The target was a SgcJ/EcaC family oxidoreductase from Alphaproteobacteria.

Target sequence: MSAQEDIAKANAEFGAAFAAGNAEGVANCYTENGWFMVPGAPTLKGREAITAGFQGLMDSGITAAALKTDELEDLGDTAIETGEYILYAGDDIADQGRFMVNWKNIYGKWYLHRDIINSTVAAAE

Starting nanobody (VHH), numbered sequentially along the chain: QVQLVESGGGSVQPGESLRLSCQASGRTISNFFMAWYRQAPGKQRELVARITTDGSAYYGDSAWGRFTISRDNTRNTVYLQMTSLNVEDTAVYYCNGVDFDGRRDGKVVQYWGRGTQVTVSS

Modelled complex:
């Protein structure tokens, strides 16, 4: 399988864990020392902090995250993915934006290593 | 302007299969997330299945293992293959599209079909 196909599967696993309400499962898609960077908040470093962050999103009513890959640059045991995300609250879109992910391949499996998102929804007035 | 039109609903007996179709018009759906939702009487509308632009699919709890979502971008159509239907699957089924090319105030646009009735009864 290509890196593109493998990372698409990893993104699907991320989405499935999120939809199941499994914040730890979502965080396990990251490397052990992975970073998740969101607007207006400190960087979440490591799986424990990332779990708490996704649990907070789920507790606030977010029910799913879906990802669209726009570009993937395969660099061997690392890759750079740019794309767009949708956060759902039931049948409503609660947030949308762009992401960039630095991926690492560790023993044949791809993990999110550095993940930054930028919401494209206009600031609330 | 995008229109989504569902078809393939109807009445069936428990254990039977149905295939729903959603025909899109106005724009190609190649850059859409597509989904099926359903609403049973007295219940909130719930996700049945979603398929992303790259063809990755995932399913709500009620559909897991029994239903399959697929897309045919050349026909501008999304399908829901439903097997092993039971009475709890009785609902209006709605096609949904999230259009990444069509934006309003920086937000992607959602489109909804008018729904197709599926009734499972003996």
């Amino acid at each position: 399988m290509s890196a593109q196909e493998d990372i698409a599967k990893a993104n699907a696993e991320f989405g499935a864990a999120f939809a199941a309400g499994n914040a730890e499962g979502v965080a396990n898609c990251y490397t052990e020392n992975g970073w998740f960077m969101v607007p207006g908040a400190p960087t979440l470093k490591g799986r424990e902090a990332i779990t708490a962050g996704f649990q907070g999103l789920m507790d606030s009513g977010i029910t799913a995250a879906a990802l669209k890959t726009d570009e993937l640059e395969d660099l061997g045991d690392t890759a750079i993915e740019t794309g767009e995300y949708i956060l759902y609250a039931g049948d409503d879109i609660a947030d949308q934006g762009r992401f960039m992910v630095n991926w690492k391949n560790i023993y044949g499996k791809w993990y999110l290593h550095r993940d930054i998102i930028n919401s494209t929804v206009a600031a609330a007035e | 302007q995008v229109q989504l039109v569902e078809s393939g609903g109807g009445s069936v007996q428990p254990g039977e299969s149905l295939r729903l179709s959603c025909q899109a018009s106005g724009r190609t759906i190649s850059n859409f997330f597509m989904a099926w939702y359903r609403q049973a009487p007295g219940k909130q509308r719930e996700l049945v299945a979603r398929i992303t632009t790259d063809g990755s699919a995932y399913y709500g709890d009620s559909a897991w293992g029994r239903f399959t979502i697929s897309r045919d971008n050349t026909r501008n159509t999304v399908y829901l293959q439903m097997t092993s239907l039971n009475v709890e699957d009785t609902a209006v089924y709605y096609c949904n599209g999230v259009d990444f090319d069509g934006r309003r105030d920086g937000k992607v646009v959602q489109y909804w079909g008018r729904g197709t009735q599926v009734t499972v009864s003996s």

All structures and binding outcomes described here were computed by a predictive model, and none was measured.

Round 1 introduced N31K in CDR1 of the binder, and the predicted effect was strongly negative. In the starting design, which served as the parent, Asn31 formed a hydrogen bond with target Lys68. With lysine in its place, the nanobody could not be positioned reliably on the target. A longer side chain that cannot accept a hydrogen bond was probably a poor partner for Lys68, and repulsion between the positive charges may have added to the cost. The mutation was discarded.

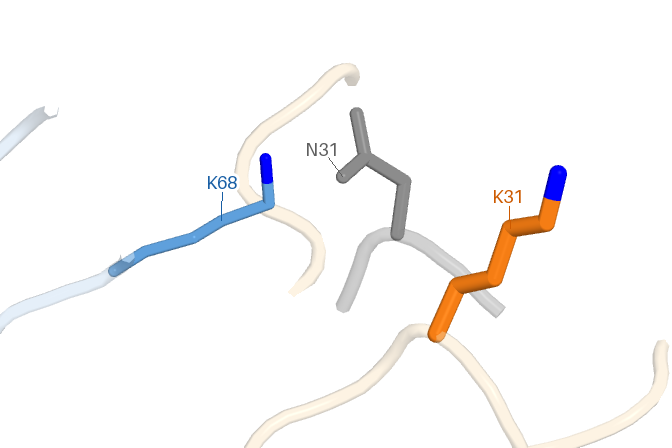
Close-up of N31K, with the old side chain in gray, the new one in orange and target Lys68 in blue. Here and below, any dashes link polar atoms that lie close in one sampled model; the description keeps to bonds found in a majority of the models.

In round 2, the CDR2 mutation Y58R gave a poorer predicted binder than the parent. Tyr58 had no consistent contact with the target, whereas Arg58 rested against Gly15 in a target helix. That stretch of helix is rich in alanine and glycine, so it may have offered little to compensate a charged group drawn out of water. Gaining a contact was not enough to improve the design, and Tyr58 was kept.

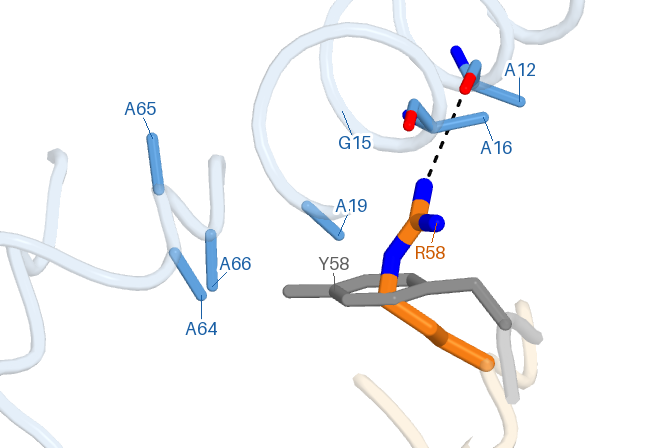
Y58R shown with target Ala12, Gly15, Ala16, Ala19 and Ala64 to Ala66.

Round 3 tested R103T in CDR3, which was predicted to be harmful. The parent's Arg103 formed a salt bridge with Glu84 on a target strand, while Thr103 made no lasting contact. Threonine is short and uncharged, and the likeliest explanation was that it could neither reach nor complement the acidic side chain. The starting design remained the parent.

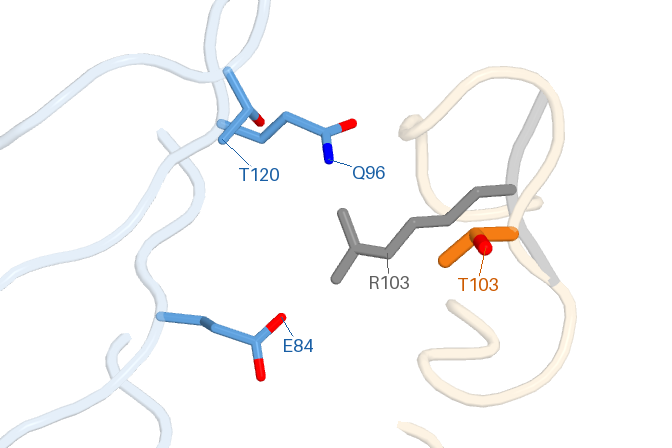
R103T shown with target Glu84, Gln96 and Thr120.

Round 4 made the CDR3 mutation K107R, and predicted binding was stronger. Lys107 had lain against target Val121; Arg107 kept that contact and also reached target Gln96. Arginine preserves the positive charge but ends in a broad, flat guanidinium group, which may have covered this patch better than the small amino group of lysine. K107R was carried forward, and this design became the parent.

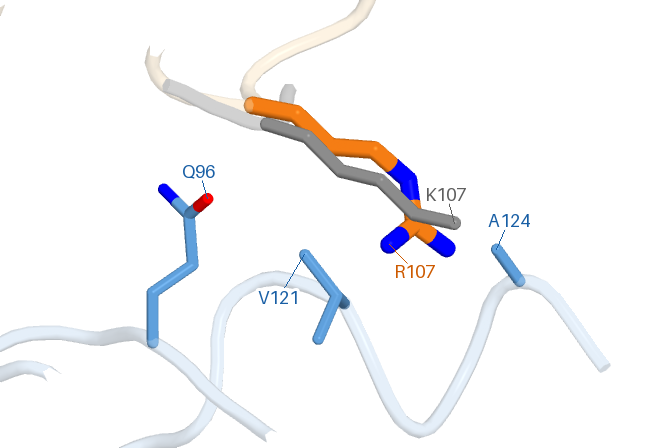
K107R shown with target Gln96, Val121 and Ala124.

In round 5, R50F in CDR2 was predicted to be highly deleterious. Arg50 of the parent packed against target Tyr88. Phe50 met target Ala66 instead, and binder Tyr58 picked up a contact with target Ala16. A rigid ring cannot bend as an arginine side chain can, so it may have fitted this space poorly, with the new contacts failing to make up for the one lost at Tyr88. The parent was unchanged.

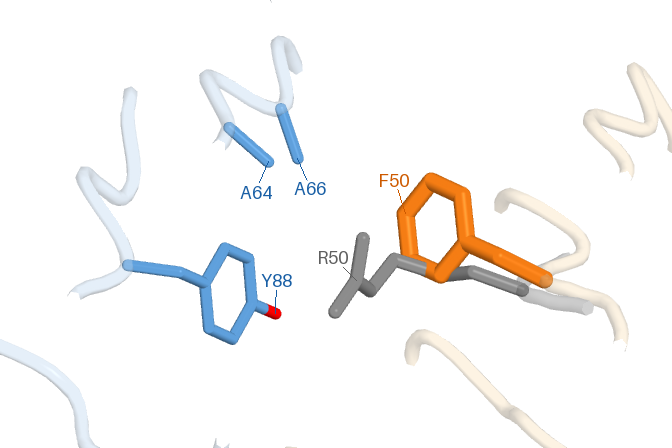
R50F shown with target Ala64, Ala66 and Tyr88.

Round 6 returned to CDR3 with R107M, and the predicted effect was negative. Met107 touched target Gln96 and Val121 just as Arg107 had, so the contacts did not explain the difference. Methionine is long and flexible but neutral, which suggested that charge or polarity at the tip of this side chain mattered. Arg107 was retained.

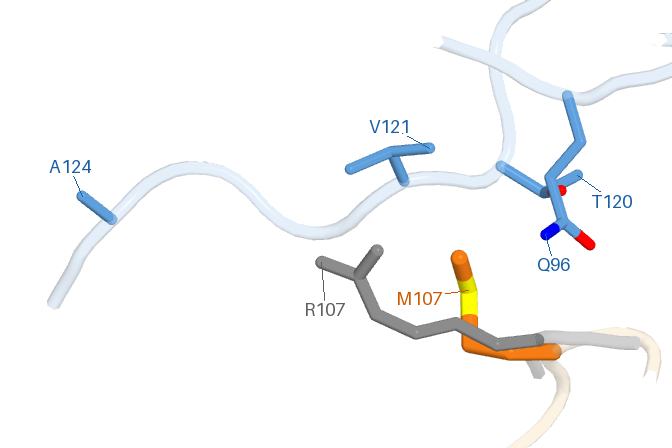
R107M shown with target Gln96, Thr120, Val121 and Ala124.

With N31Q in CDR1, round 7 produced a much poorer predicted binder. The hydrogen bond from Asn31 to target Lys68 gave way to a glancing contact between Gln31 and the same residue. Glutamine carries the same amide one methylene farther from the backbone, so the result pointed to a requirement for length and geometry. Charge repulsion alone could not account for both results at this position, whereas both replacements were longer than asparagine. The mutation was not kept.

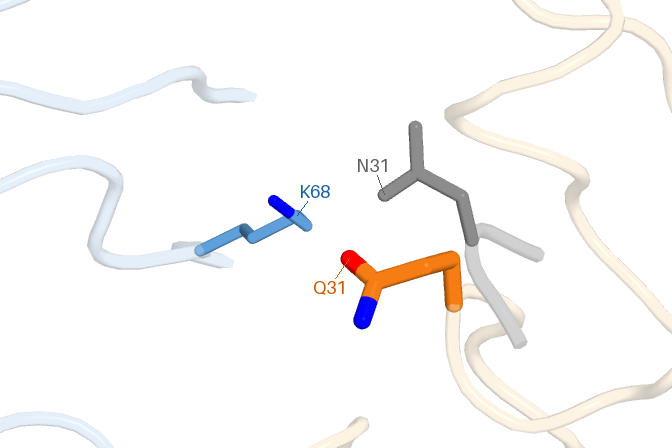
N31Q shown with target Lys68.

Round 8 placed T52K in CDR2, and predicted binding was far weaker. Thr52 only grazed target Leu67, and the lysine variant yielded no dependable model of the complex from which to read new contacts. One possibility was that the small threonine occupied a spot with no room for a long, charged side chain. A residue with little direct contact was therefore not necessarily free to change, and Thr52 stayed.

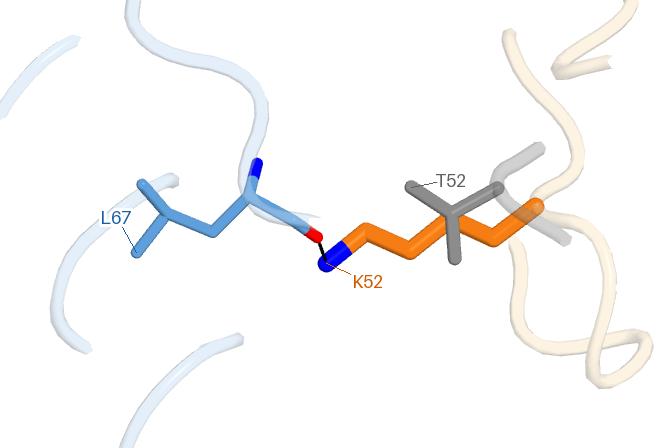
T52K shown with target Leu67.

The mutation in round 9, R107F in CDR3, was predicted to be very harmful. Like Arg107, Phe107 lay against target Gln96 and Val121, leaving the contacts uninformative about the cause. Both hydrophobic replacements at this position had now fared worse than arginine, the rigid ring more so than the flexible methionine. This was consistent with a preference for a flexible, positively charged side chain, and the parent kept its arginine.

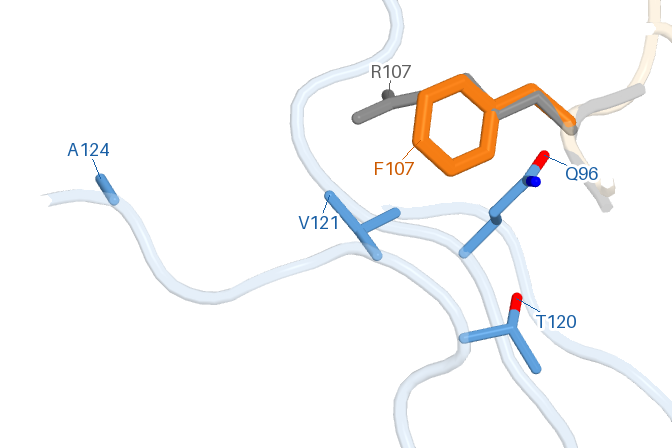
R107F shown with target Gln96, Thr120, Val121 and Ala124.

Round 10 examined R103A in CDR3, for which predicted binding was weaker. The salt bridge from Arg103 to target Glu84 disappeared, and Ala103 found no stable partner. Elsewhere, binder Phe33 lost its contact with target Leu67, hinting at a small shift in how the nanobody sat. Alanine and threonine had both removed the charge pair and both set the design back, which supported a useful role for the salt bridge. The mutation was dropped.

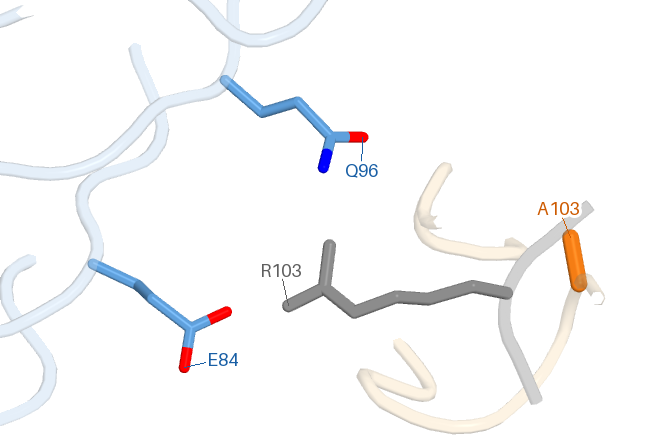
R103A shown with target Glu84 and Gln96.

In round 11, the CDR1 mutation F33W had a large negative predicted effect. Phe33 sat across target strand residues Ala66, Leu67, Lys68 and Ile86, where small and aliphatic groups offer a suitable surface for a phenyl ring. No trustworthy binding orientation emerged with Trp33. Although tryptophan is also aromatic, its larger indole probably could not be accommodated in the same space. The parent was left as it was.

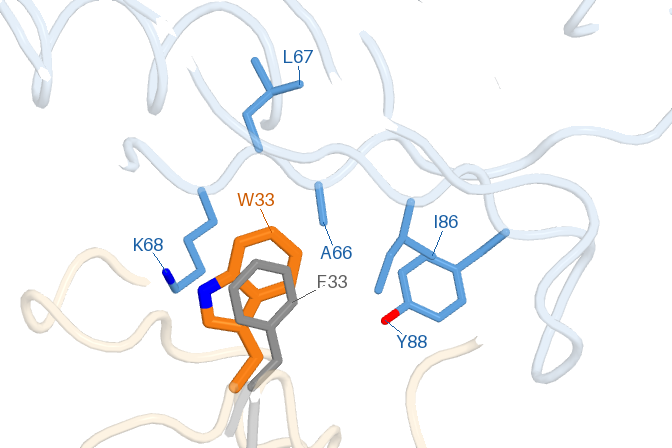
F33W shown with target Ala66, Leu67, Lys68, Ile86 and Tyr88.

Round 12 introduced Q110R in CDR3, which was predicted to be deleterious. In the parent, Gln110 packed against target Ile93. Arg110 preserved this contact and added a hydrogen bond to the backbone of target Asp91, but the binder's framework residue Trp112 no longer touched Asp91. The longer side chain may have gained its hydrogen bond at the expense of neighbouring packing. Gln110 was retained.

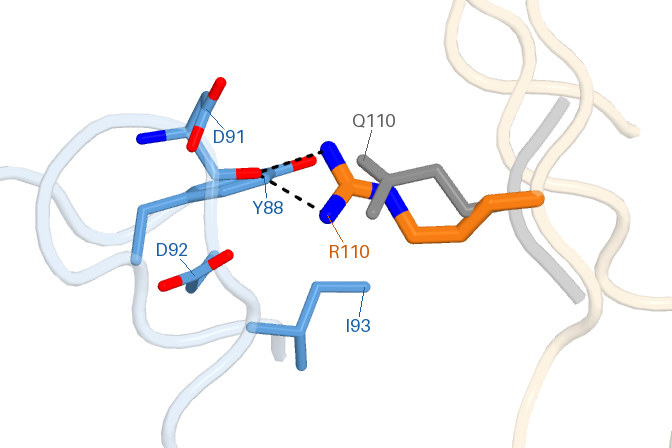
Q110R shown with target Tyr88, Asp91, Asp92 and Ile93.

Round 13 tested R50Y in CDR2, and the variant was a far poorer predicted binder. Whereas Arg50 rested on target Tyr88, the Tyr50 design could not be placed on the target with any certainty. Together with the phenylalanine result, this suggested that a bulky aromatic ring did not fit at binder position 50, with or without a hydroxyl group. The mutation was set aside.

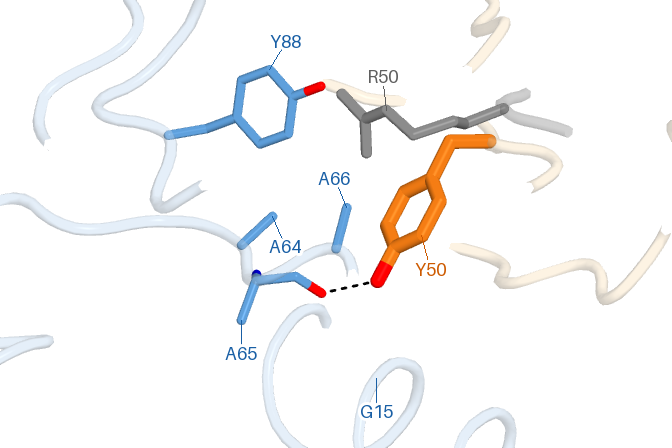
R50Y shown with target Gly15, Ala64, Ala65, Ala66 and Tyr88.

In round 14, R50V at the same CDR2 position was predicted to be beneficial. Val50 packed against target Tyr88 as Arg50 had, and the surrounding contacts rearranged. In the binder's framework, Leu47 gained contact with target Tyr88 and Tyr37 with target Asp92, while Arg45 exchanged its salt bridge to target Asp91 for a hydrogen bond to that residue's backbone. Contacts between binder Tyr58 and target Ala12, and between binder Val98 and target Ile93, were lost.

A compact hydrophobic side chain may have let the framework settle closer to the target while still covering Tyr88, something the aromatic replacements were presumably too large to allow. The contribution of each shifted contact could not be separated. R50V joined K107R in the new parent.

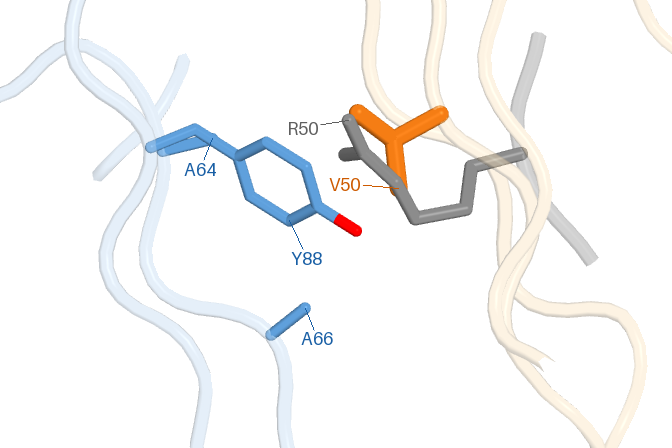
R50V shown with target Ala64, Ala66 and Tyr88.

Round 15 made the CDR1 mutation F33L, and predicted binding was much weaker. The parent's Phe33 spanned target Ala66, Leu67, Lys68 and Ile86, but the leucine variant gave no reliable arrangement of the complex. Leucine is hydrophobic, yet smaller than phenylalanine and not flat. Since tryptophan had also fared badly, the site appeared to require the size and shape of a phenyl ring as well as hydrophobicity. Phe33 was kept.

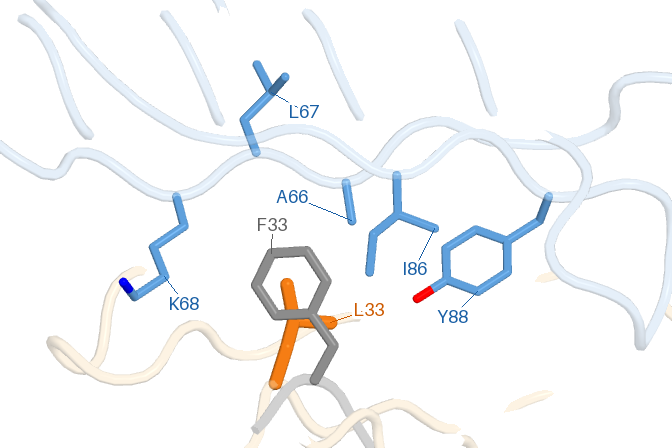
F33L shown with target Ala66, Leu67, Lys68, Ile86 and Tyr88.

In round 16, F100Y in CDR3 was predicted to be severely harmful. Phe100 lay against target Lys68, Glu84 and Ile86, whereas the placement of the Tyr100 variant was too uncertain to assign contacts. Tyrosine differs only by a hydroxyl group, which may have collided with the target or been buried without a hydrogen-bonding partner. The mutation was not carried forward.

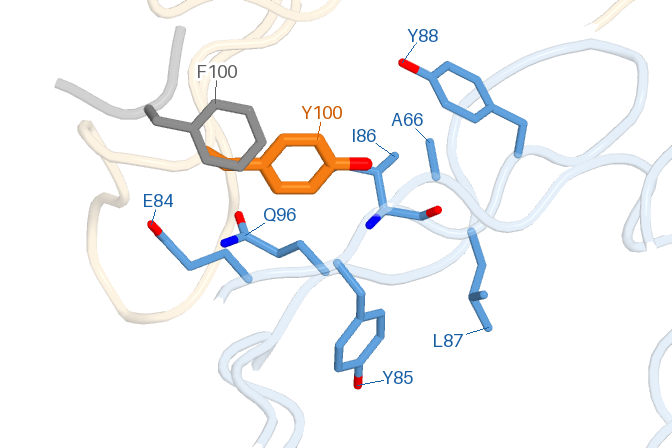
F100Y, with the variant superimposed on the parent's pose, shown with target Ala66, Glu84, Ile86, Tyr88 and Gln96.

The best design overall was the one from round 14, which carried K107R and R50V. It was a far better predicted binder than the starting nanobody, and its interface was modelled with confidence.

Final sequence: QVQLVESGGGSVQPGESLRLSCQASGRTISNFFMAWYRQAPGKQRELVAVITTDGSAYYGDSAWGRFTISRDNTRNTVYLQMTSLNVEDTAVYYCNGVDFDGRRDGRVVQYWGRGTQVTVSS

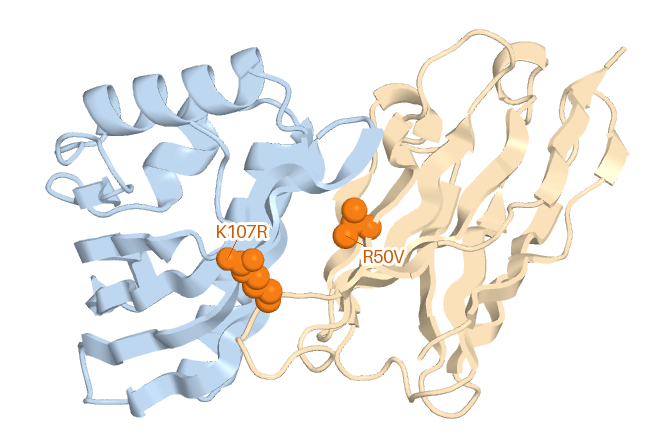
The whole final complex, with the target in pale blue, the binder in pale orange and the side chains changed by R50V and K107R as orange spheres.

Taken together, the predictions favored a binder that covered the target's strands with closely fitted hydrophobic side chains. Binder Phe33 and Phe100 shared target Lys68 and Ile86, supported by binder Thr53, Val98 and Val108, the last also making a backbone hydrogen bond to target Gln96. Phenylalanine was preferred at both aromatic positions over the similar residues tried. Beside target Tyr88, the predictions favored a small aliphatic residue at binder position 50, next to framework Leu47. Binder Tyr37, Gln44, Arg45, Leu47 and Gln110 engaged the target segment from Gly90 to Ile93 through packing and hydrogen bonds, and binder Tyr58 lay against the target helix.

The predictions also favored asparagine at binder position 31 and arginine at positions 103 and 107. Their respective contacts with target Lys68, Glu84, and Gln96 and Val121 appeared in earlier models but not in the final one, so their structural roles were less certain. The changes to avoid in the binder were aromatic rings at position 50, longer side chains at 31, lysine at 52, arginine at 58 or 110, short neutral residues at 103, hydrophobic residues at 107, and even modest alterations to the rings at 33 and 100.